Side-chain swaps in an antibody Fv against a Rhodococcus ANTAR domain-containing protein

The target, an ANTAR domain-containing protein from Rhodococcus: MTIEAHRDTRATRHLSALDAAIQILITARGSSYSADQAFDELLDSSMRHQVDVGDLAEALADLADGMHPDADDHRRARDVATREWGALLPGDTG

The starting Fv (chains H: and L:, each numbered sequentially; unprefixed residues are the target's): VH: QVQLQQSGPELVRPGVSVKISCKGSGYTFTNSHTHWVKQSHAESLEWIGVINPKTGTTNYNQKFKDKATMTVDISSSTAYLELARLTSEDSAIYYCARFEFGKGFGDYWGQGTLVTVSS VL: DIVMTQTPKFLLVSAGDKVTITCKASQSIEFVLTWYQQKPGQSPKLLIYYASRRYTGVPDRFTGSGYGTDFTFTISTVQAEDLAVYFCQQMYKVHYTFGGGTKVEIK

Structure prediction before any mutation:
């Protein structure tokens, strides 16, 4: 047994932006939505809006956490994520 | 059956422009991106760009921005690559590839169009 | 641009040998990497997408692995028909760059 392989360090730390975004879409879209479908959705949005899929994934993760970063270095990605997924995510329903 | 049929080989002199066609069949043309790829040698593939035929939106590799122009004709399900002011460095095989929307891979490729620029 | 460094450039092997090809990305592309095969005189053909996913109809002897910057493509038991140039391509960041290719020849 390889102890490091059985304790995935990504699982004990926060997920990569892409992994997190995939999980958010799976959660929001329901039990029949696969990780492959979630990634396909991210990549399709990335290509349609000419935004790198990694930046878009970060923006979606921030949107889902309710985080609003001050920096403008990924403003296009944030605008795209809001347009594509703003209505999908549970908002400030508290 | 998905097919991409490209126009035939071109033998041209330097300074001339050429326009390569890529006719898609067996899929809904407007539901896939079309990518263009240059192969100068057996070990050299370069991404030229992508066009969304539904919107006409393009994204070019900066290296090819002043060389290549991508267009589509939706009514004929045909994508085009125009190469301007050809030099010997433009001699290559040019491929079109179908990337289904949401897919990060080209699952169907045209047969390639050989462009030879000679004096 | 993300530079994709592919090694080795050339392999001469016997049928039945294991072939290992690597691609290193100049920055993380997470898992967004594709492997293509190009046989002589043919168009590129998709084998592996998203680092490790085998495309429909691709034989089990072709596998891919990796995450981040270091990726490996393996042919477990190479066959004569596997004579080809193999390319990786990243689709994480525009411009979607290819590796420099690996020519595999069979003795």
């Amino acid at each position: 047994m390889t102890i490091e392989a059985h304790r995935d360090t990504r699982a004990t730390r926060h997920l990569s932006a892409l992994d997190a975004a995939i999980q958010i879409l799976i959660t929001a879209r329901g039990s029949s939505y696969s990780a492959d479908q979630a990634f396909d959705e991210l990549l399709d949005s990335s290509m349609r809006h000419q935004v790198d899929v990694g930046d878009l994934a970060e923006a979606l993760a921030d949107l889902a956490d309710g985080m609003h970063p001050d920096a403008d270095d990924h403003r296009r990605a944030r605008d795209v994520a809001t347009r594509e997924w703003g209505a999908l995510l549970p908002g400030d329903t508290g | 059956q998905v097919q991409l049929q490209q126009s035939g080989p071109e033998l041209v002199r330097p300074g001339v422009s050429v326009k390569i066609s890529c006719k898609g069949s067996g899929y809904t043309f407007t539901n896939s991106h079309t990518h263009w790829v240059k192969q100068s040698h057996a070990e050299s593939l370069e991404w030229i760009g992508v066009i969304n035929p539904k919107t006409g939106t393009t994204n070019y590799n900066q290296k090819f921005k002043d060389k290549a122009t991508m267009t589509v004709d939706i009514s004929s399900s045909t994508a085009y690559l125009e190469l301007a002011r050809l030099t010997s460095e433009d001699s290559a095989i040019y491929y079109c590839a179908r990337f289904e929307f949401g897919k990060g891979f080209g699952d169907y490729w045209g047969q390639g169009t050989l462009v030879t620029v000679s004096s | 641009d993300i530079v994709m460094t592919q090694t080795p450039k050339f392999l001469l092997v016997s049928a039945g040998d294991k072939v290992t090809i690597t691609c290193k990305a100049s920055q993380s592309i997470e898992f967004v990497l594709t492997w293509y095969q190009q046989k002589p005189g043919q168009s590129p053909k998709l084998l592996i997408y998203y680092a490790s996913r085998r495309y429909t109809g691709v034989p089990d002897r072709f596998t891919g692995s990796g995450y981040g910057t270091d990726f490996t493509f393996t042919i477990s038991t190479v066959q004569a028909e596997d004579l080809a140039v193999y390319f990786c391509q990243q689709m994480y960041k525009v411009h979607y760059t290819f590796g420099g290719g690996t020519k595999v020849e069979i003795k």

All structures and binding outcomes here were computed rather than measured.

Think of the first swap, H:G102I, as a predicted downgrade to binding from the starting design. H:Gly102, in CDR-H3, had made a backbone hydrogen bond to Asp44, whereas the isoleucine variant could not be placed reliably on the target. A branched side chain may have crowded the loop or restricted a shape that glycine allowed.

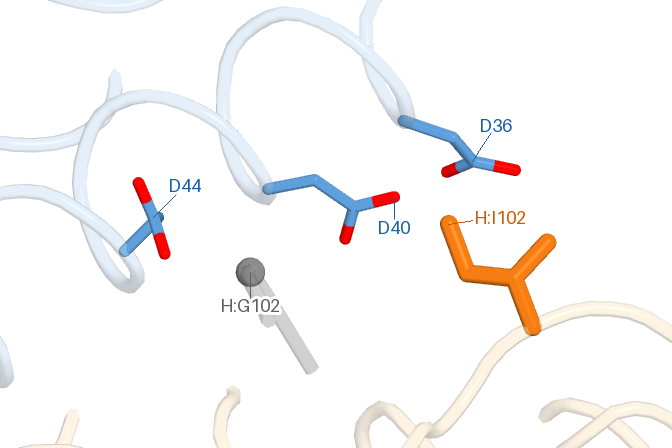
H:G102I laid onto the earlier pose near Asp36, Asp40 and Asp44, with the old side chain gray, the new one orange and target residues blue. In every panel, a dashed line is a polar contact in that particular model; the text counts only contacts that most of the models share.

The binder bearing L:Y92R was predicted to stick far worse than the current lead, still the starting design. L:Tyr92 in CDR-L3 had rested against Val53 and Gly54, and with arginine the binding arrangement became uncertain. A flexible, charged chain was probably a poor substitute for a flat ring on this small nonpolar patch.

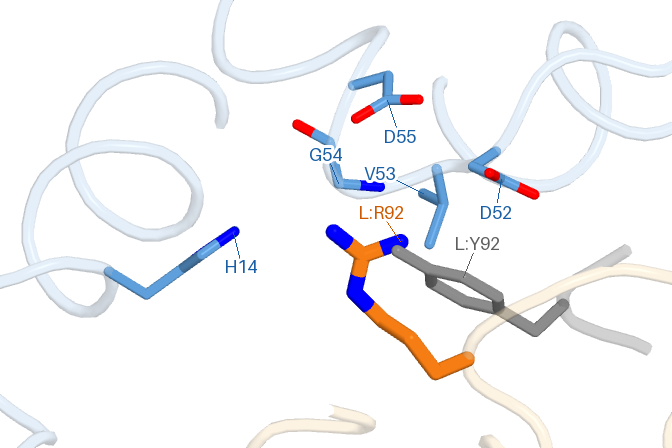
L:Y92R near His14, Asp52, Val53, Gly54 and Asp55.

The H:N52D variant was expected to gain a great deal of affinity, and it became the current lead. This CDR-H2 position only grazed Arg48 before and after, although a negative charge near an arginine may have helped. Elsewhere, H:His33 gained a hydrogen bond to Asp44 and H:Phe101 settled against the same residue, while L:Phe31 lost touch with Ile22. The local contacts alone did not explain so large a gain.

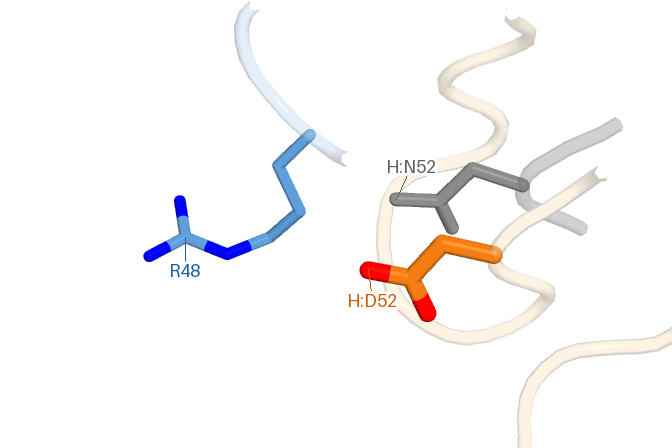
H:N52D beside Arg48.

H:F101K counted as a predicted downgrade and was dropped. Lysine lay against Asp44 just as H:Phe101 had, but formed no salt bridge with it. Placing opposite charges side by side was not enough, and this CDR-H3 position seemed to prefer a hydrophobic group.

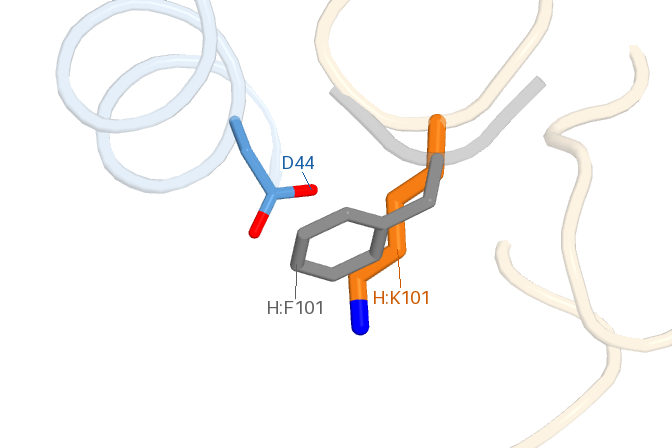
H:F101K beside Asp44.

With L:E30Q + L:Y50N, the binder was modelled to hold on much more weakly than the current lead. In CDR-L1, L:Gln30 kept the glutamate's hydrogen bond to Ser16 and contact with Leu18, while removing a negative charge close to Asp19. In CDR-L2, L:Asn50 still met Phe39, but without an aromatic ring. L:Tyr67 and H:Gly102 gained hydrogen bonds, while H:His33 and H:Phe101 lost their contacts with Asp44. Losing the ring may have outweighed any relief of repulsion, though the two swaps could not be separated.

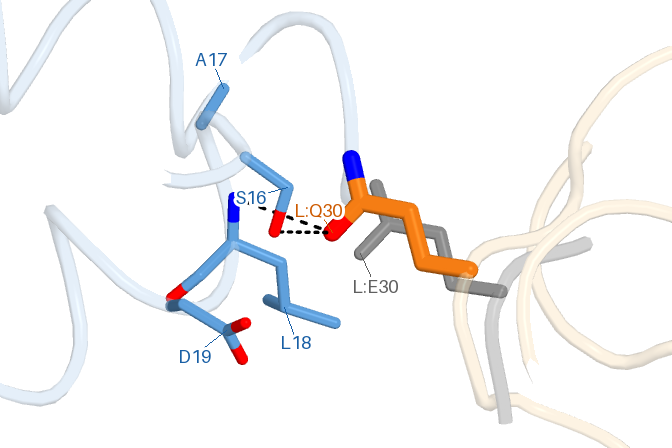
L:E30Q near Ser16, Ala17, Leu18 and Asp19.

The H:T57N + L:F31E variant was predicted to lose much of its affinity. H:Thr57 in CDR-H2 had leaned on Arg48, and L:Phe31 in CDR-L1 had covered Leu18 and Phe39. No dependable model of the new complex emerged. Burying a carboxylate against two hydrophobic residues is usually costly, which made the glutamate a plausible but unproven cause.

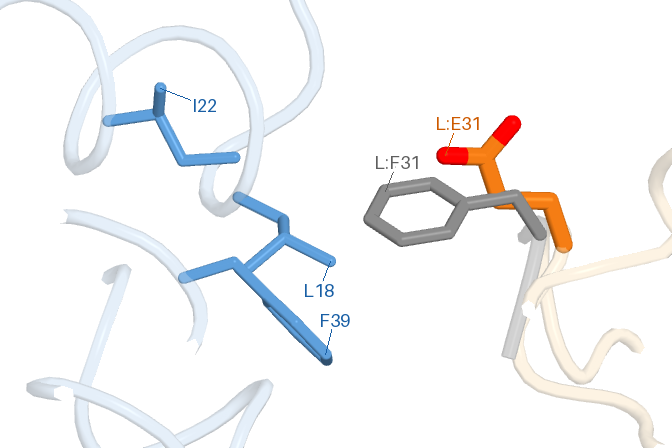
L:F31E laid onto the earlier pose near Leu18, Ile22 and Phe39.

Think of H:H35Q + H:G104I as a large downgrade to predicted binding. H:His35 in CDR-H1 had touched Met47, and H:Gly104 in CDR-H3 had just reached Leu43. The variant's position on the target was unresolved, so no new contacts could be trusted. Either the loss of the histidine ring or the extra bulk in the loop could have been responsible.

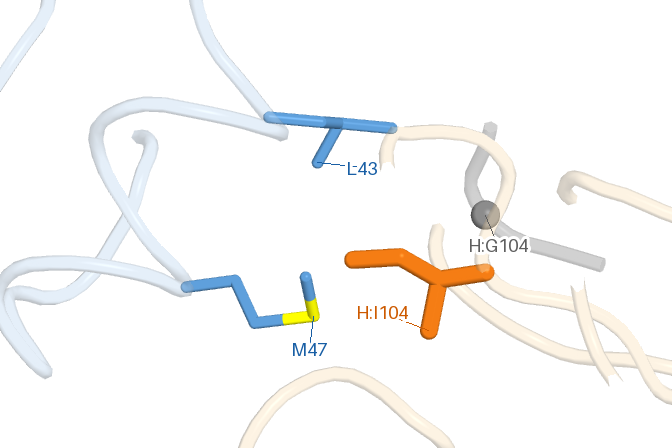
H:G104I near Leu43 and Met47.

The binder bearing H:H33F was computed to stick better and took over as the current lead, with H:Asp52 retained. In CDR-H1, H:His33 had touched Met47 and hydrogen-bonded to Asp44. Phenylalanine gave up that bond but lay against both Met47 and Arg48. H:Asp52 now formed a salt bridge with Arg48, and H:Gly102 bonded to Asp44 through its backbone, while H:Phe101 eased away. Nonpolar cover for the methionine appeared to be worth more than the histidine's polar contact.

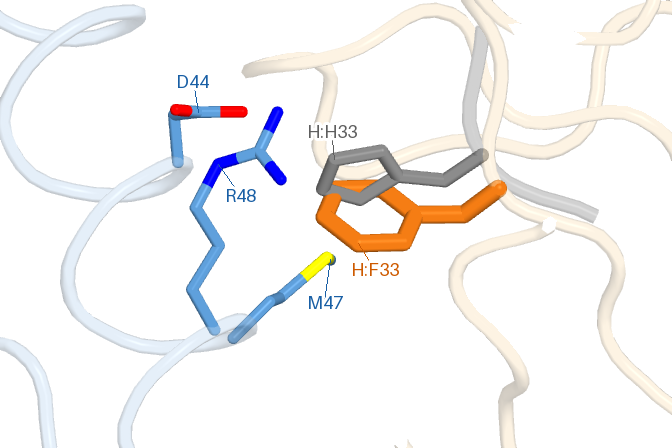
H:H33F near Asp44, Met47 and Arg48.

On this new background, the H:G102I variant was expected to lose affinity. This time its contacts could be read: isoleucine pressed against Asp44, and the glycine's backbone hydrogen bond was gone. A bulky hydrocarbon offers little to a carboxylate, and the result again suggested that this position was best left small.

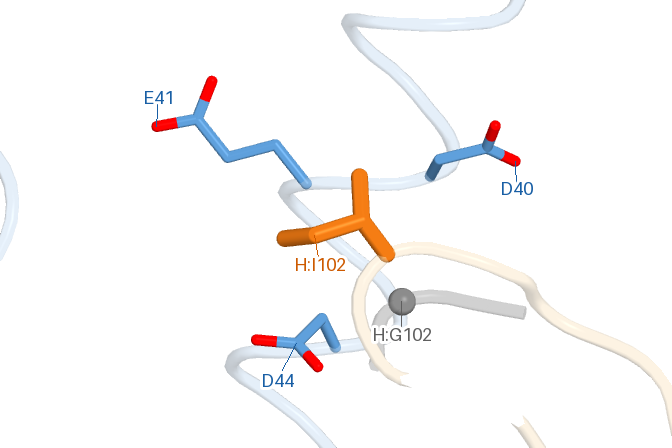
H:G102I near Asp40, Glu41 and Asp44.

H:F33V amounted to a severe predicted downgrade. Where H:Phe33 had covered Met47 and Arg48, valine only brushed Met47. Being hydrophobic was apparently insufficient here, since the side chain also needed the length to reach the target's helix.

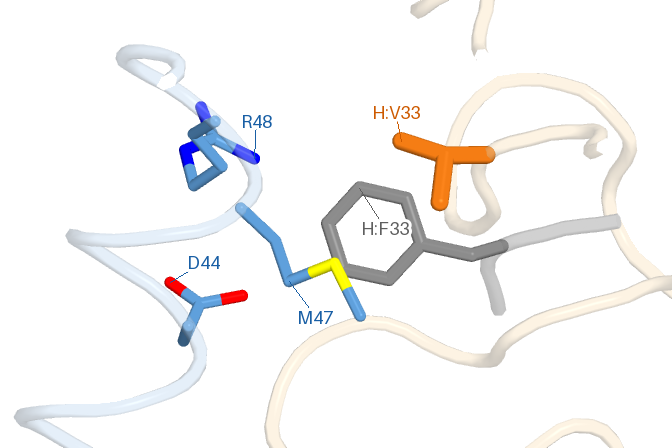
H:F33V near Asp44, Met47 and Arg48.

The binder carrying L:F31L + L:Y50E was predicted to stick far less well than the current lead. Both original rings had rested on Phe39, with L:Phe31 also reaching Leu18, and the variant could not be positioned with any certainty. The pair removed two aromatic partners of Phe39 and added a negative charge near Asp36 and Asp40. Either change might have done the harm.

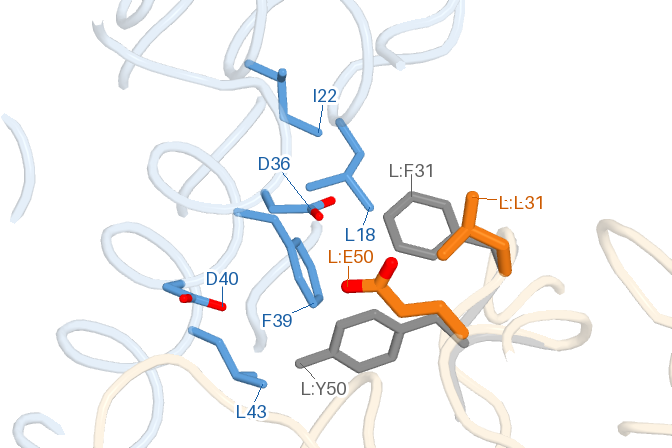
L:F31L + L:Y50E laid onto the earlier pose near Leu18, Ile22, Asp36, Phe39, Asp40 and Leu43.

The H:F101Q + H:G102K variant was modelled to lose affinity. H:Gln101 skimmed Asp44 and Arg48 as the phenylalanine had, and H:Lys102 kept the backbone hydrogen bond to Asp44 without adding a salt bridge. These nearly unchanged contacts did not explain the decline, though it agreed with the earlier losses on making H:101 polar or enlarging H:102.

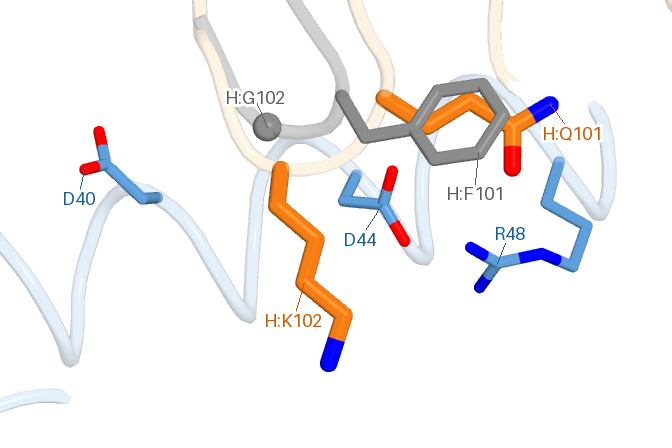
H:F101Q + H:G102K near Asp40, Asp44 and Arg48.

Think of H:F33M + H:D52F as a predicted upgrade to binding, and the pair was carried forward as the current lead. H:Met33 stayed on Met47 but no longer reached Arg48. H:Phe52 traded the aspartate's salt bridge for packing against both residues. H:Asn59 gained a hydrogen bond to the Met47 backbone and H:Phe101 returned to Asp44, while H:Gly102 lost its bond there. A flexible methionine and a ring may together have enclosed Met47 more fully, but neither swap could be credited alone.

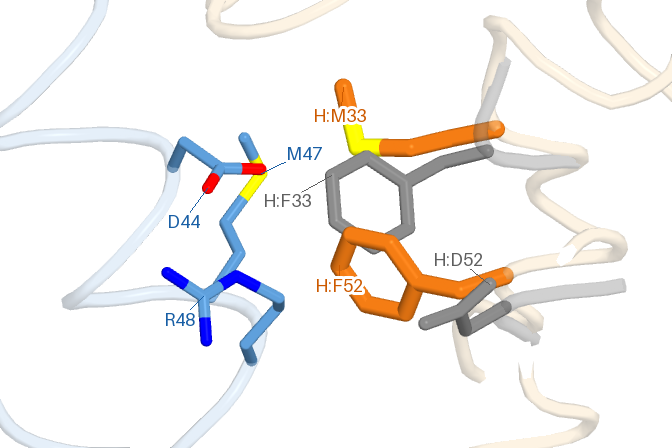
H:F33M + H:D52F near Asp44, Met47 and Arg48.

The binder bearing L:Y92V + L:Y96F, both in CDR-L3, was expected to stick far worse than the current lead. L:Val92 kept the backbone hydrogen bond and packing with Val53, but fell short of Gly54. L:Phe96 sat against Met47, where the tyrosine had only skirted Ser46 and Met47. The uncovered Gly54 offered one explanation, although the missing hydroxyl at L:96 could also have mattered.

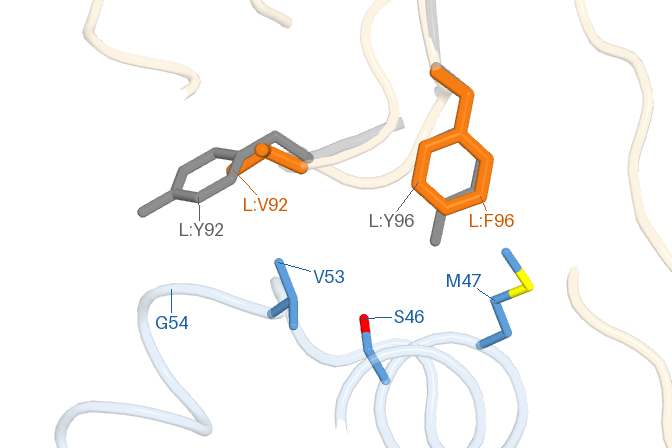
L:Y92V + L:Y96F near Ser46, Met47, Val53 and Gly54.

The L:Y50F variant was predicted to lose affinity sharply. L:Tyr50 had lain against Phe39, and removing only its hydroxyl left no trustworthy bound structure. That packing contact did not account for the result, because phenylalanine has the same ring. The hydroxyl may have suited the polar surroundings, but no hydrogen bond from it to the target had been seen.

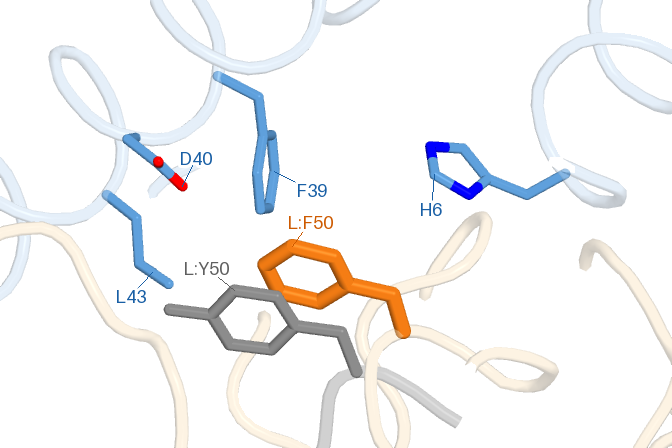
L:Y50F near His6, Phe39, Asp40 and Leu43.

Think of H:F101L as a roughly neutral swap for predicted binding, which left the current lead in place. Leucine made only glancing contact with Asp44 and Arg48, where phenylalanine had packed on Asp44, and L:Arg53 picked up a hydrogen bond to the Met1 backbone. Set beside the lysine result, this suggested that hydrophobic character mattered more here than the ring itself.

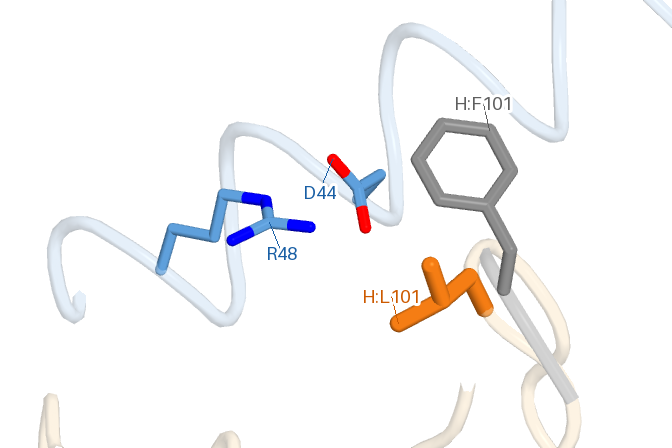
H:F101L near Asp44 and Arg48.

The binder bearing H:F101N + L:Y92L was computed to stick worse than the current lead. H:Asn101 was left at the fringe of Asp44. L:Leu92 still touched Val53, but lost both the backbone hydrogen bond to it and the contact with Gly54. New contacts from H:His35 to Met47 and from H:Gly102 to Asp44 did not make up the difference. Both swaps followed earlier unfavorable patterns, so either could have contributed.

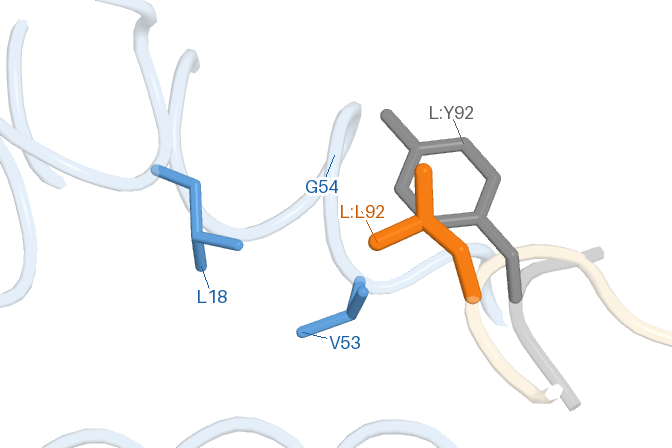
L:Y92L near Leu18, Val53 and Gly54.

The best design overall was therefore the H:F33M + H:D52F variant, which differed from the start by H:H33M + H:N52F. It had a confidently modelled interface and was predicted to bind far better than the starting Fv.

Its sequence: VH: QVQLQQSGPELVRPGVSVKISCKGSGYTFTNSMTHWVKQSHAESLEWIGVIFPKTGTTNYNQKFKDKATMTVDISSSTAYLELARLTSEDSAIYYCARFEFGKGFGDYWGQGTLVTVSS VL: DIVMTQTPKFLLVSAGDKVTITCKASQSIEFVLTWYQQKPGQSPKLLIYYASRRYTGVPDRFTGSGYGTDFTFTISTVQAEDLAVYFCQQMYKVHYTFGGGTKVEIK

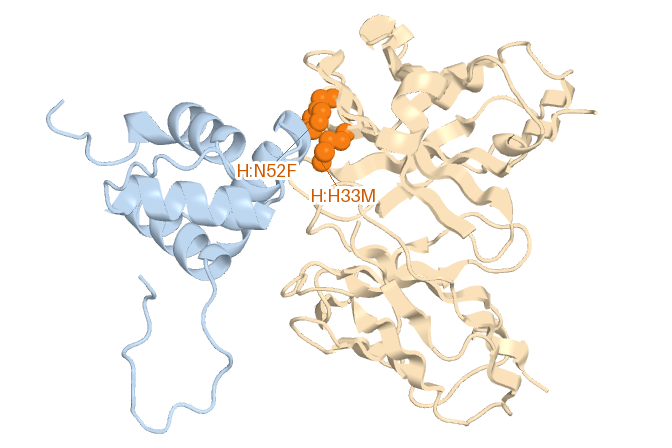
The final complex, with the target pale blue, the binder pale orange and the side chains that differ from the start as orange spheres.

Against this target, the predictions favored generous nonpolar cover for Met47 and Arg48. That meant a long side chain at H:33, such as phenylalanine or methionine, and not a short valine. At H:52, aspartate improved on asparagine, and phenylalanine paired with H:Met33 did best. Near Asp44, they favored a hydrophobic residue at H:101 and glycine at H:102.

On the light chain, the predictions favored keeping L:Phe31 and L:Tyr50 around Leu18 and Phe39, and L:Tyr92 over Val53 and Gly54. Even the hydroxyl of L:Tyr50 mattered, while the evidence for L:Phe31 came only from paired swaps. The final model also held salt bridges from H:Lys103 to Asp40, L:Arg53 to Asp36 and L:Lys93 to Asp52, none of them tested by a swap. The changes to avoid, by these predictions, were shrinking or charging the light-chain rings, enlarging the CDR-H3 glycines, and adding lysine near Asp44 simply because the surface was acidic.